Scientist: A histidine in a loop of the target, orotate phosphoribosyltransferase from the Terrabacteria group, lies against the second helix of a 67-residue minibinder.

The target sequence is: MRATSVESLVKEHAPVRRGHFLLSSGMHTPYYVELEAIVQDPSLTATVCHAIAERFQEQRPQAVLTVLGPDSILGYELARELGARAIFVDGPPGGRTLRPRFQVKTGEHVLILMGVIVTGDSARGLMRLVTAAGGQVTGVAVLVDRSSIPLRLGVPVEPLAVFDLETYHAPVCPLCAEGQPLERRLD

The starting binder is: MTREEKRLFKNMKRSLKNLAIIKEKILKAIEEGKSDEEVEELFGKLIKQDEEFALLAEAFIEARRAR

Backbone model:
């Protein structure tokens, strides 16, 4: 009941927008999941982060890592719930780095939080960054999992909500076949 | 089927349809004399689509066995 209720809550406040979007992998998707209503609302953010914390508290993560931006709002609240520190990466995909004041400590247990996971490429990049810094990834927390291909990250992955949303390689993209131009990059 | 099995199965069906489309495009590109670069790009996408189907099939079998 409670887990189903949280999934329903996320789906109510994370509308799916239509368009023609490019992913960092080169794949296309007609869908974008909006998280703005959740991250703008501190009470709603607290509710979803509490549910996430229940899934990961046994692992006792010492830090919560997010990409700087809207996900950082979720990461800060989750860190508060878990008694962990909040750390952030900055920069474009493929060039993301930790700033000196947000470094991973050697042996630190790090929980990665993704607002939306599409292909897992961003999560893998963050995992490599943590490992290279000497930390240990305890899992990947996800608000919305909209992946269509199994993620296979090698650590626990616990989404609050699963959206069944298509992705396509360019030659088979129906929006390309219809002549709709690409709008913007999602990840 | 479980919710996860249904999602995996739907994605497997889409992957198979997309494999067929890419294969047809490759054959047509060769027959029409498209450039080596165009044909090689399509083969690259075929390989990636095939790898995705294999992952979906493995996950689907695993999900069925977990029932």
């Amino acid at each position: 009941m409670r887990a189903t209720s949280v999934e329903s809550l996320v789906k109510e406040h994370a509308p799916v927008r239509r368009g023609h979007f490019l992913l960092s992998s080169g794949m296309h998707t007609p869908y974008y999941v909006e998280l703005e209503a959740i991250v703008q609302d501190p009470s709603l953010t607290a509710t979803v982060c509490h549910a996430i914390a229940e899934r990961f508290q046994e692992q006792r993560p010492q830090a919560v890592l997010t990409v700087l931006g809207p996900d950082s709002i979720l990461g800060y609240e989750l860190a508060r719930e878990l008694g962990a520190r909040a750390i952030f990466v900055d920069g474009p995909p493929g060039g993301r780095t930790l700033r000196p004041r947000f470094q991973v400590k050697t042996g630190e247990h790090v929980l990665i939080l993704m607002g939306v996971i599409v292909t897992g490429d961003s999560a893998r990049g963050l995992m490599r960054l943590v490992t290279a810094a000497g930390g240990q990834v305890t899992g990947v927390a996800v608000l919305v999992d909209r992946s269509s291909i199994p993620l296979r990250l090698g650590v626990p992955v616990e989404p609050l909500a699963v959206f069944d949303l298509e992705t396509y390689h360019a030659p088979v993209c129906p929006l390309c076949a219809e002549g709709q131009p690409l709008e913007r990059r999602l990840d | 089927m479980t919710r996860e099995e249904k999602r995996l199965f739907k994605n497997m069906k889409r992957s198979l349809k997309n494999l067929a489309i890419i294969k047809e495009k490759i054959l047509k590109a060769i027959e029409e004399g498209k450039s080596d670069e165009e044909v090689e790009e399509l083969f690259g996408k075929l390989i990636k689509q095939d790898e995705e189907f294999a992952l979906l099939a493995e996950a689907f079998i695993e999900a069925r066995r977990a029932r």

Colleague: That is the target's His169. Every structure and binding change here is a computer prediction, and none is measured.

Scientist: In the binder, Arg14 touches the target's Tyr168 and forms a salt bridge with Glu166. The binder's Lys45 meets His169 and Pro171, and its Gln49 meets His169. Is R14H+K45R+Q49N bad news for binding?

Colleague: Yes, very bad news in the prediction. No reliable bound arrangement emerges. Histidine may be too short to reach the target's Glu166, but the edits can't be judged separately.

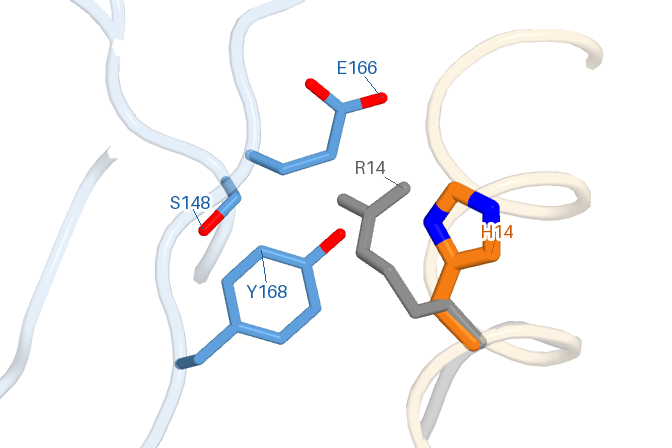
R14H is overlaid on the earlier design's pose, with the old side chain gray, the new one orange, and the target's Ser148, Glu166 and Tyr168 blue. These views use one predicted model apiece and draw its polar contacts as dashes; the text follows the consensus of the predictions, so the two can differ.

Scientist: The binder's Lys25 rests on the target's Pro171 and hydrogen-bonds to its backbone. With K25R, would the binder hold on more firmly?

Colleague: No, it is predicted to hold far less firmly, and its placement becomes uncertain. The charge is unchanged, so arginine's broader tip may fit poorly beside the proline.

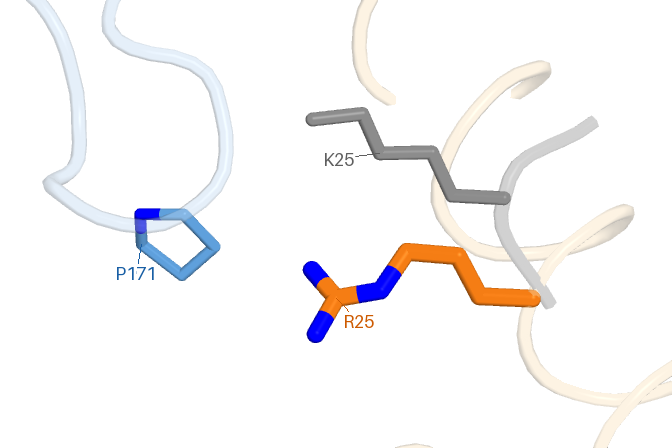
K25R is shown beside the target's Pro171.

Scientist: The binder's Asn18 touches the target's Val172. Tell me what N18G does to affinity.

Colleague: It lowers predicted affinity. Glycine only grazes Val172. The binder's Leu8 and Ile22 gain contacts with target prolines, but its Leu42 loses Pro171, and its Lys48 and Glu52 stop packing against His169. Removing the side chain probably costs both surface contact and helix stability.

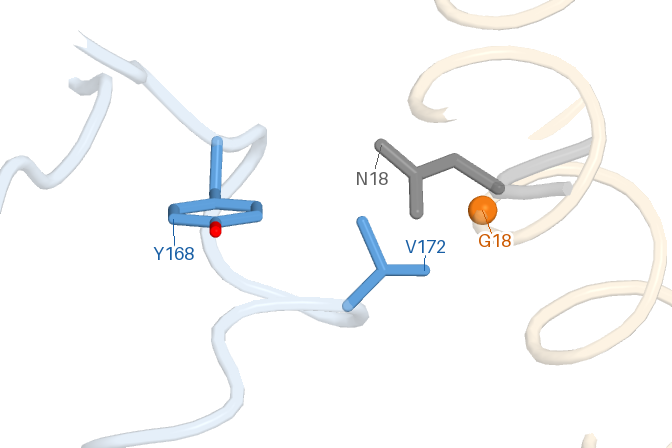
N18G is shown with the target's Tyr168 and Val172.

Scientist: The binder's Arg7 hydrogen-bonds to the target's Ser147 backbone and lies against Val162 and Asp164. Where does R7M+K25Y, which also replaces the lysine on Pro171, land relative to the parent sequence, our best so far?

Colleague: Far below it in predicted binding, with no dependable complex. Methionine can't donate arginine's hydrogen bond, and tyrosine may be too bulky at 25. Either could matter.

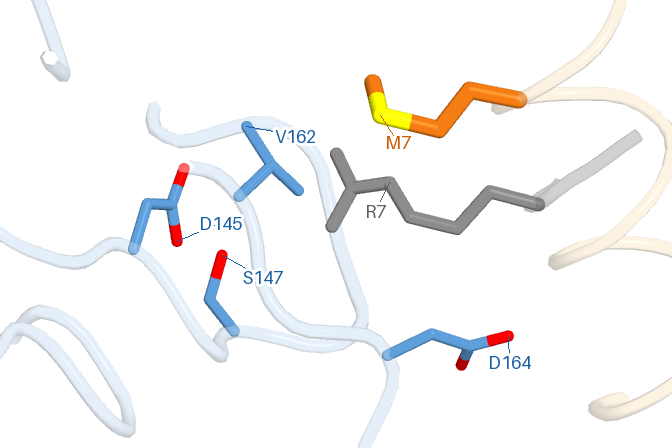
R7M is shown with the target's Asp145, Ser147, Val162 and Asp164.

Scientist: The binder's Asn11 touches the target's Ser148 and hydrogen-bonds to its backbone. Is N11Q+Q49N, which also shortens the glutamine on His169, bad news?

Colleague: Yes, predicted binding falls sharply, and the binder has no clear position. Both edits keep an amide but change its reach, so geometry may be the trouble.

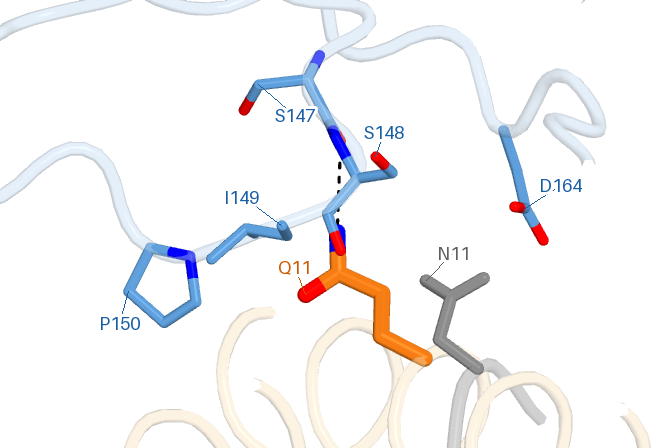
N11Q is shown with the target's Ser147 through Pro150 and Asp164.

Scientist: The binder's Glu52 sits against the target's Ile149 and His169, hydrogen-bonding to the histidine. Would E52T give a firmer hold?

Colleague: No, a much weaker one is expected, with no trustworthy pose. Threonine is short and branched, and probably can't span those two residues or reach the histidine ring.

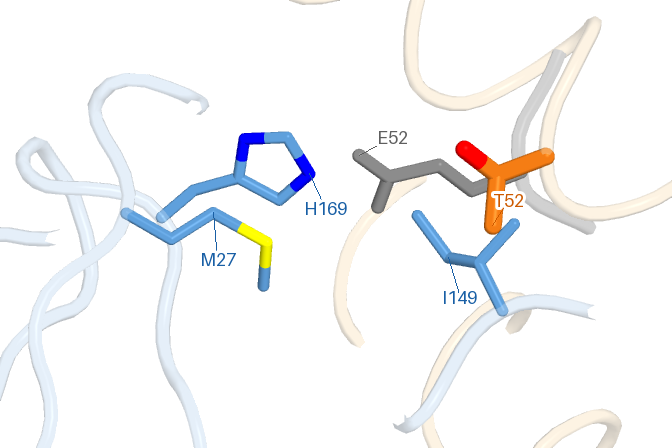
E52T is shown with the target's Met27, Ile149 and His169.

Scientist: The binder's Ile22, Lys48 and Ala59 touch the target's Val172, His169 and Pro150, respectively. Tell me what I22L+K48L+A59G does to affinity.

Colleague: It raises predicted affinity, and this design becomes the parent sequence. Leu22 covers both Pro171 and Val172, Leu48 keeps His169, and Gly59 only brushes Pro150 and Arg152. Elsewhere in the binder, Leu8 gains Pro150 as Leu55 loses it, and Asn11 hydrogen-bonds to the target's Asp164. Better nonpolar packing along the loop is plausible, though no single edit can take the credit.

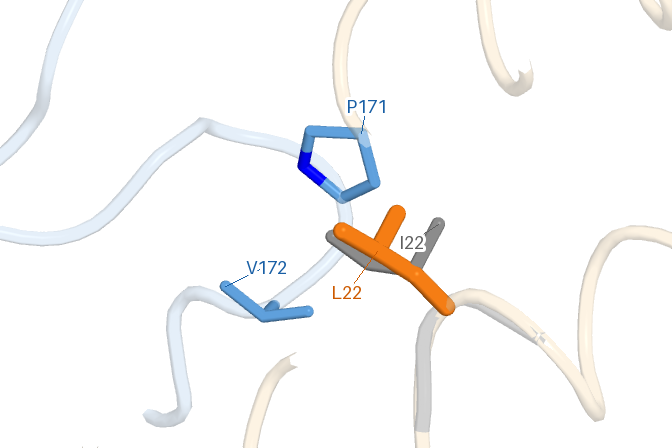
I22L is shown with the target's Pro171 and Val172.

Scientist: The binder's Asn11 now contacts Ser148 and Asp164, its Glu52 still holds Ile149 and His169, and its Leu56 lies on Ile149 and Pro150. Where does N11K+E52Y+L56M land?

Colleague: Far below the parent sequence in the prediction, without a credible docking position. Losing the hydrogen bonds from 11 and 52 could explain it, but this design doesn't isolate a cause.

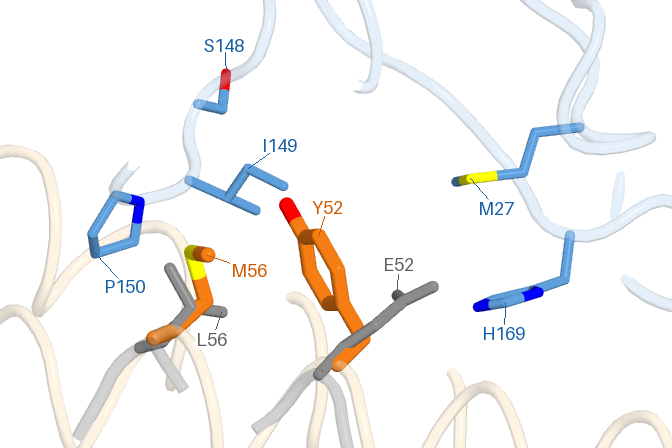
E52Y+L56M is shown with the target's Met27, Ser148, Ile149, Pro150 and His169.

Scientist: The binder's Lys17 has no lasting contact with the target. Is K17R bad news?

Colleague: No, neither good nor bad for predicted binding, so the parent sequence stays. Arginine finds no steady partner either. The binder's Lys25 loses its hydrogen bond to Pro171, which suggests that bond is dispensable.

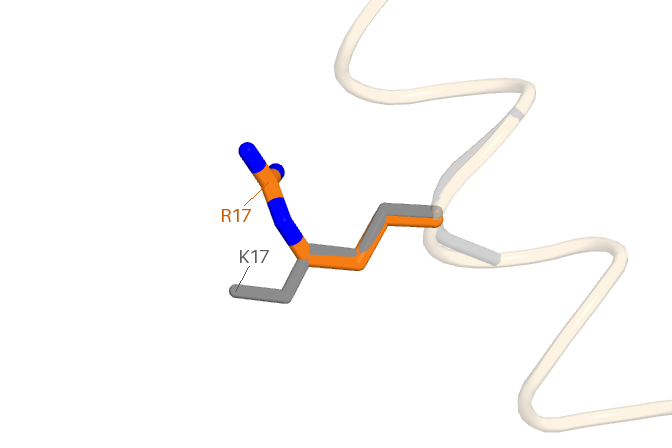
K17R is shown with no target residue near enough to draw.

Scientist: The binder's Arg14 lies against Glu166 and Tyr168, its Ile21 against Val172, and its Leu55 against Ile149. Would R14W+I21G+L55M hold more firmly?

Colleague: No, far less firmly as modelled, and the complex is too uncertain to read contacts from. Tryptophan might crowd the target's loop, while glycine removes a nonpolar side chain and may loosen the helix.

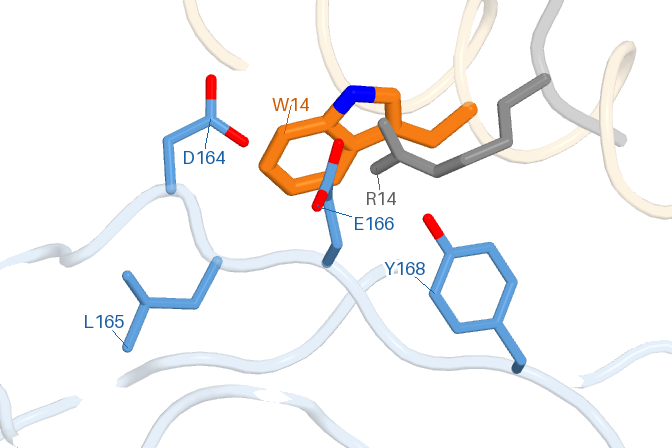
R14W is shown with the target's Asp164, Leu165, Glu166 and Tyr168.

Scientist: R14Y+Q49L+E58Q replaces that same arginine, the glutamine on His169, and the binder's Glu58, which forms a salt bridge with the target's Arg152. Tell me what it does to affinity.

Colleague: It lowers predicted affinity greatly. Tyr14 keeps Tyr168 but loses Glu166, Leu49 still meets His169, and Gln58 hardly reaches Arg152. The binder's Asn11 also loses its bond to Asp164, and its Leu22 leaves Val172. Removing two charges that complement the target is a likely cost, though the edits remain entangled.

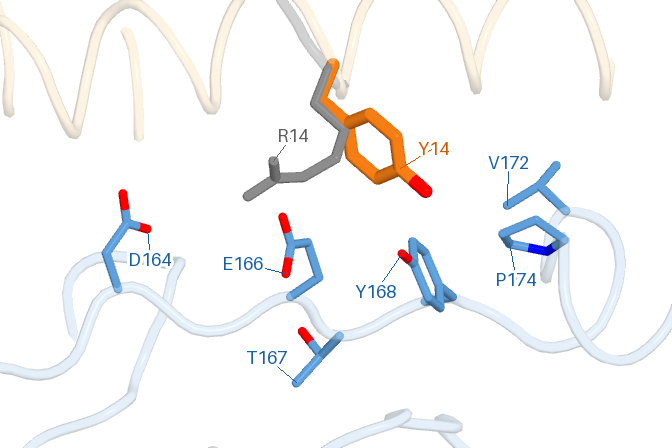
R14Y is shown with target residues including Asp164, Glu166 and Tyr168.

Scientist: The binder's Leu56 rests on the target's Ile149 and Pro150. Where does L56F land relative to the parent sequence?

Colleague: Far below it in computed binding. Phenylalanine meets Ser148 and Ile149 instead. The binder's Arg7 and Lys25 lose their bonds to the target backbone, and its Leu8 loses Pro150. The rigid ring may nudge the whole binder out of place.

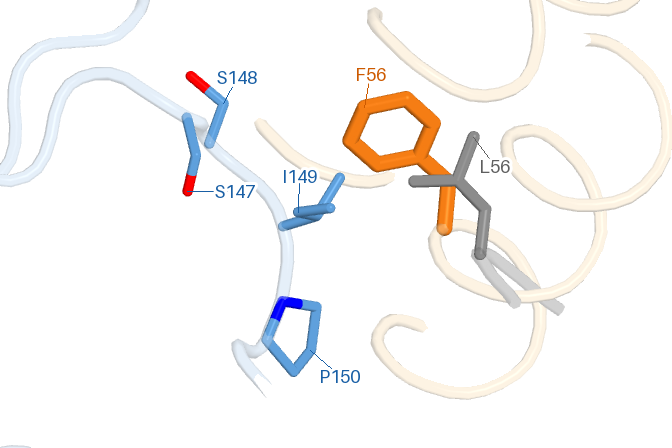
L56F is shown with the target's Ser147, Ser148, Ile149 and Pro150.

Scientist: Is L56M, replacing the same leucine on Ile149 and Pro150, bad news?

Colleague: No, it's good news for predicted binding, and it joins the parent sequence. Methionine meets the target's Ser148 and Ile149, although the binder's Arg7 and Asn11 lose contacts with Asp164. Phenylalanine has the same partners, so methionine's slim, flexible shape probably makes the difference. This also suggests that N11K+E52Y+L56M suffers from one or both of its other edits.

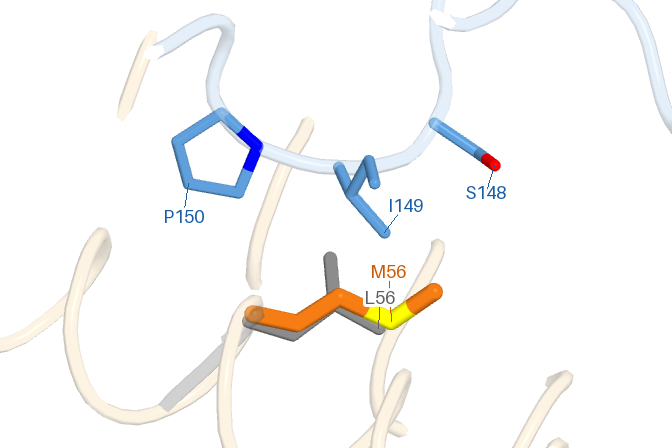
L56M is shown with the target's Ser148, Ile149 and Pro150.

Scientist: The binder's Lys10 forms a salt bridge with Asp164, its Leu22 covers Pro171 and Val172, and its Leu55 now only skims Ile149, Pro150 and Arg152. Would K10R+L22V+L55K hold more firmly?

Colleague: No, the expected hold is far weaker, with no convincing bound position. Valine may fall short of the loop, or the target's Arg152 may repel Lys55. An effect of Arg10 can't be excluded.

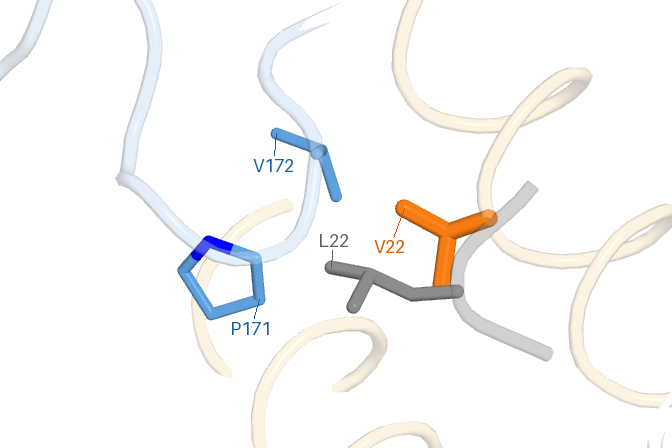
L22V is shown with the target's Pro171 and Val172.

Scientist: The binder's Lys45 still touches His169 and Pro171, and its Gln49 touches His169. Tell me what K45Y+Q49E does to affinity.

Colleague: It raises predicted affinity, and both edits are kept. Tyr45 lies against His169 and Pro171, Glu49 makes only glancing contact with His169 and Val172, and the binder's Arg7 regains Asp164. An aromatic face may suit the histidine and proline rings, but its share can't be separated from glutamate's.

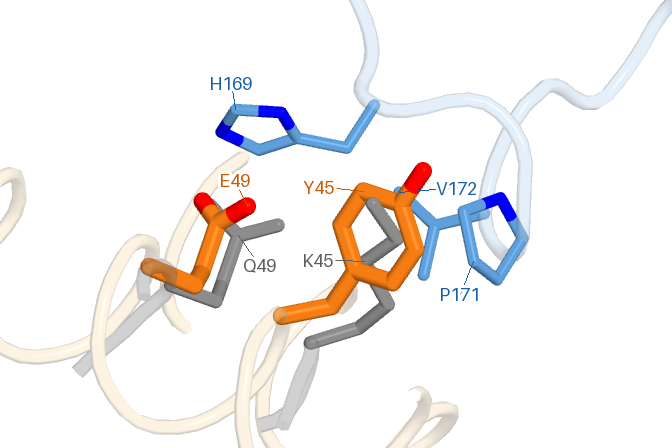
K45Y+Q49E is shown with the target's His169, Pro171 and Val172.

Scientist: Which design is best overall?

Colleague: That one, carrying I22L+K45Y+K48L+Q49E+L56M+A59G. It is predicted to bind far better than the start, and its modelled interface is a confident one.

Its sequence is: MTREEKRLFKNMKRSLKNLAILKEKILKAIEEGKSDEEVEELFGYLILEDEEFALMAEGFIEARRAR

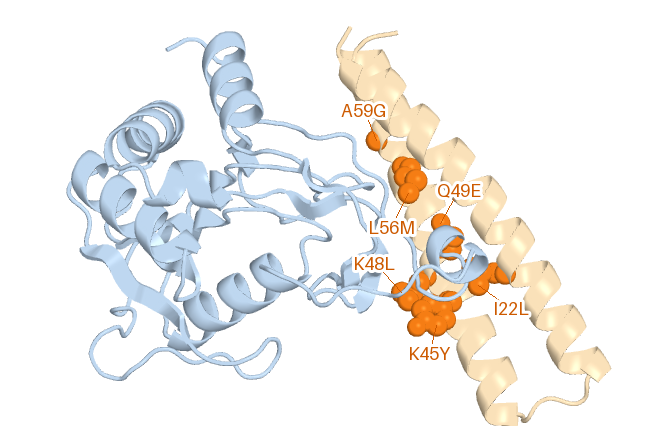
The whole final complex is shown with the target pale blue, the binder pale orange, and side chains that differ from the start as orange spheres.

Scientist: So what does this target want from a binder?

Colleague: The predictions favor nonpolar and aromatic cover for the target's His169, Pro171 and Val172, supplied by the binder's Ile21, Leu22, Leu42, Tyr45 and Leu48. Single edits give the clearest evidence, supporting glutamate at 52 to hydrogen-bond with His169, flexible methionine at 56 beside Ser148 and Ile149, lysine at 25, and asparagine over glycine at 18.

Around that patch, the favored design pairs the binder's Arg3, Lys10 and Arg14 with the target's Glu7, Asp164 and Glu166, and the binder's Glu58 and Glu62 with Arg152. Its Arg7 and Asn11 hydrogen-bond to the target backbone at Ser147 and Ser148.

The predictions argue against a rigid ring at 56, a short branched residue at 52, or a broader tip at 25. Replacing residues 7, 10, 11, 14, 21, 55 or 58 also looks risky, though that evidence comes only from combined edits.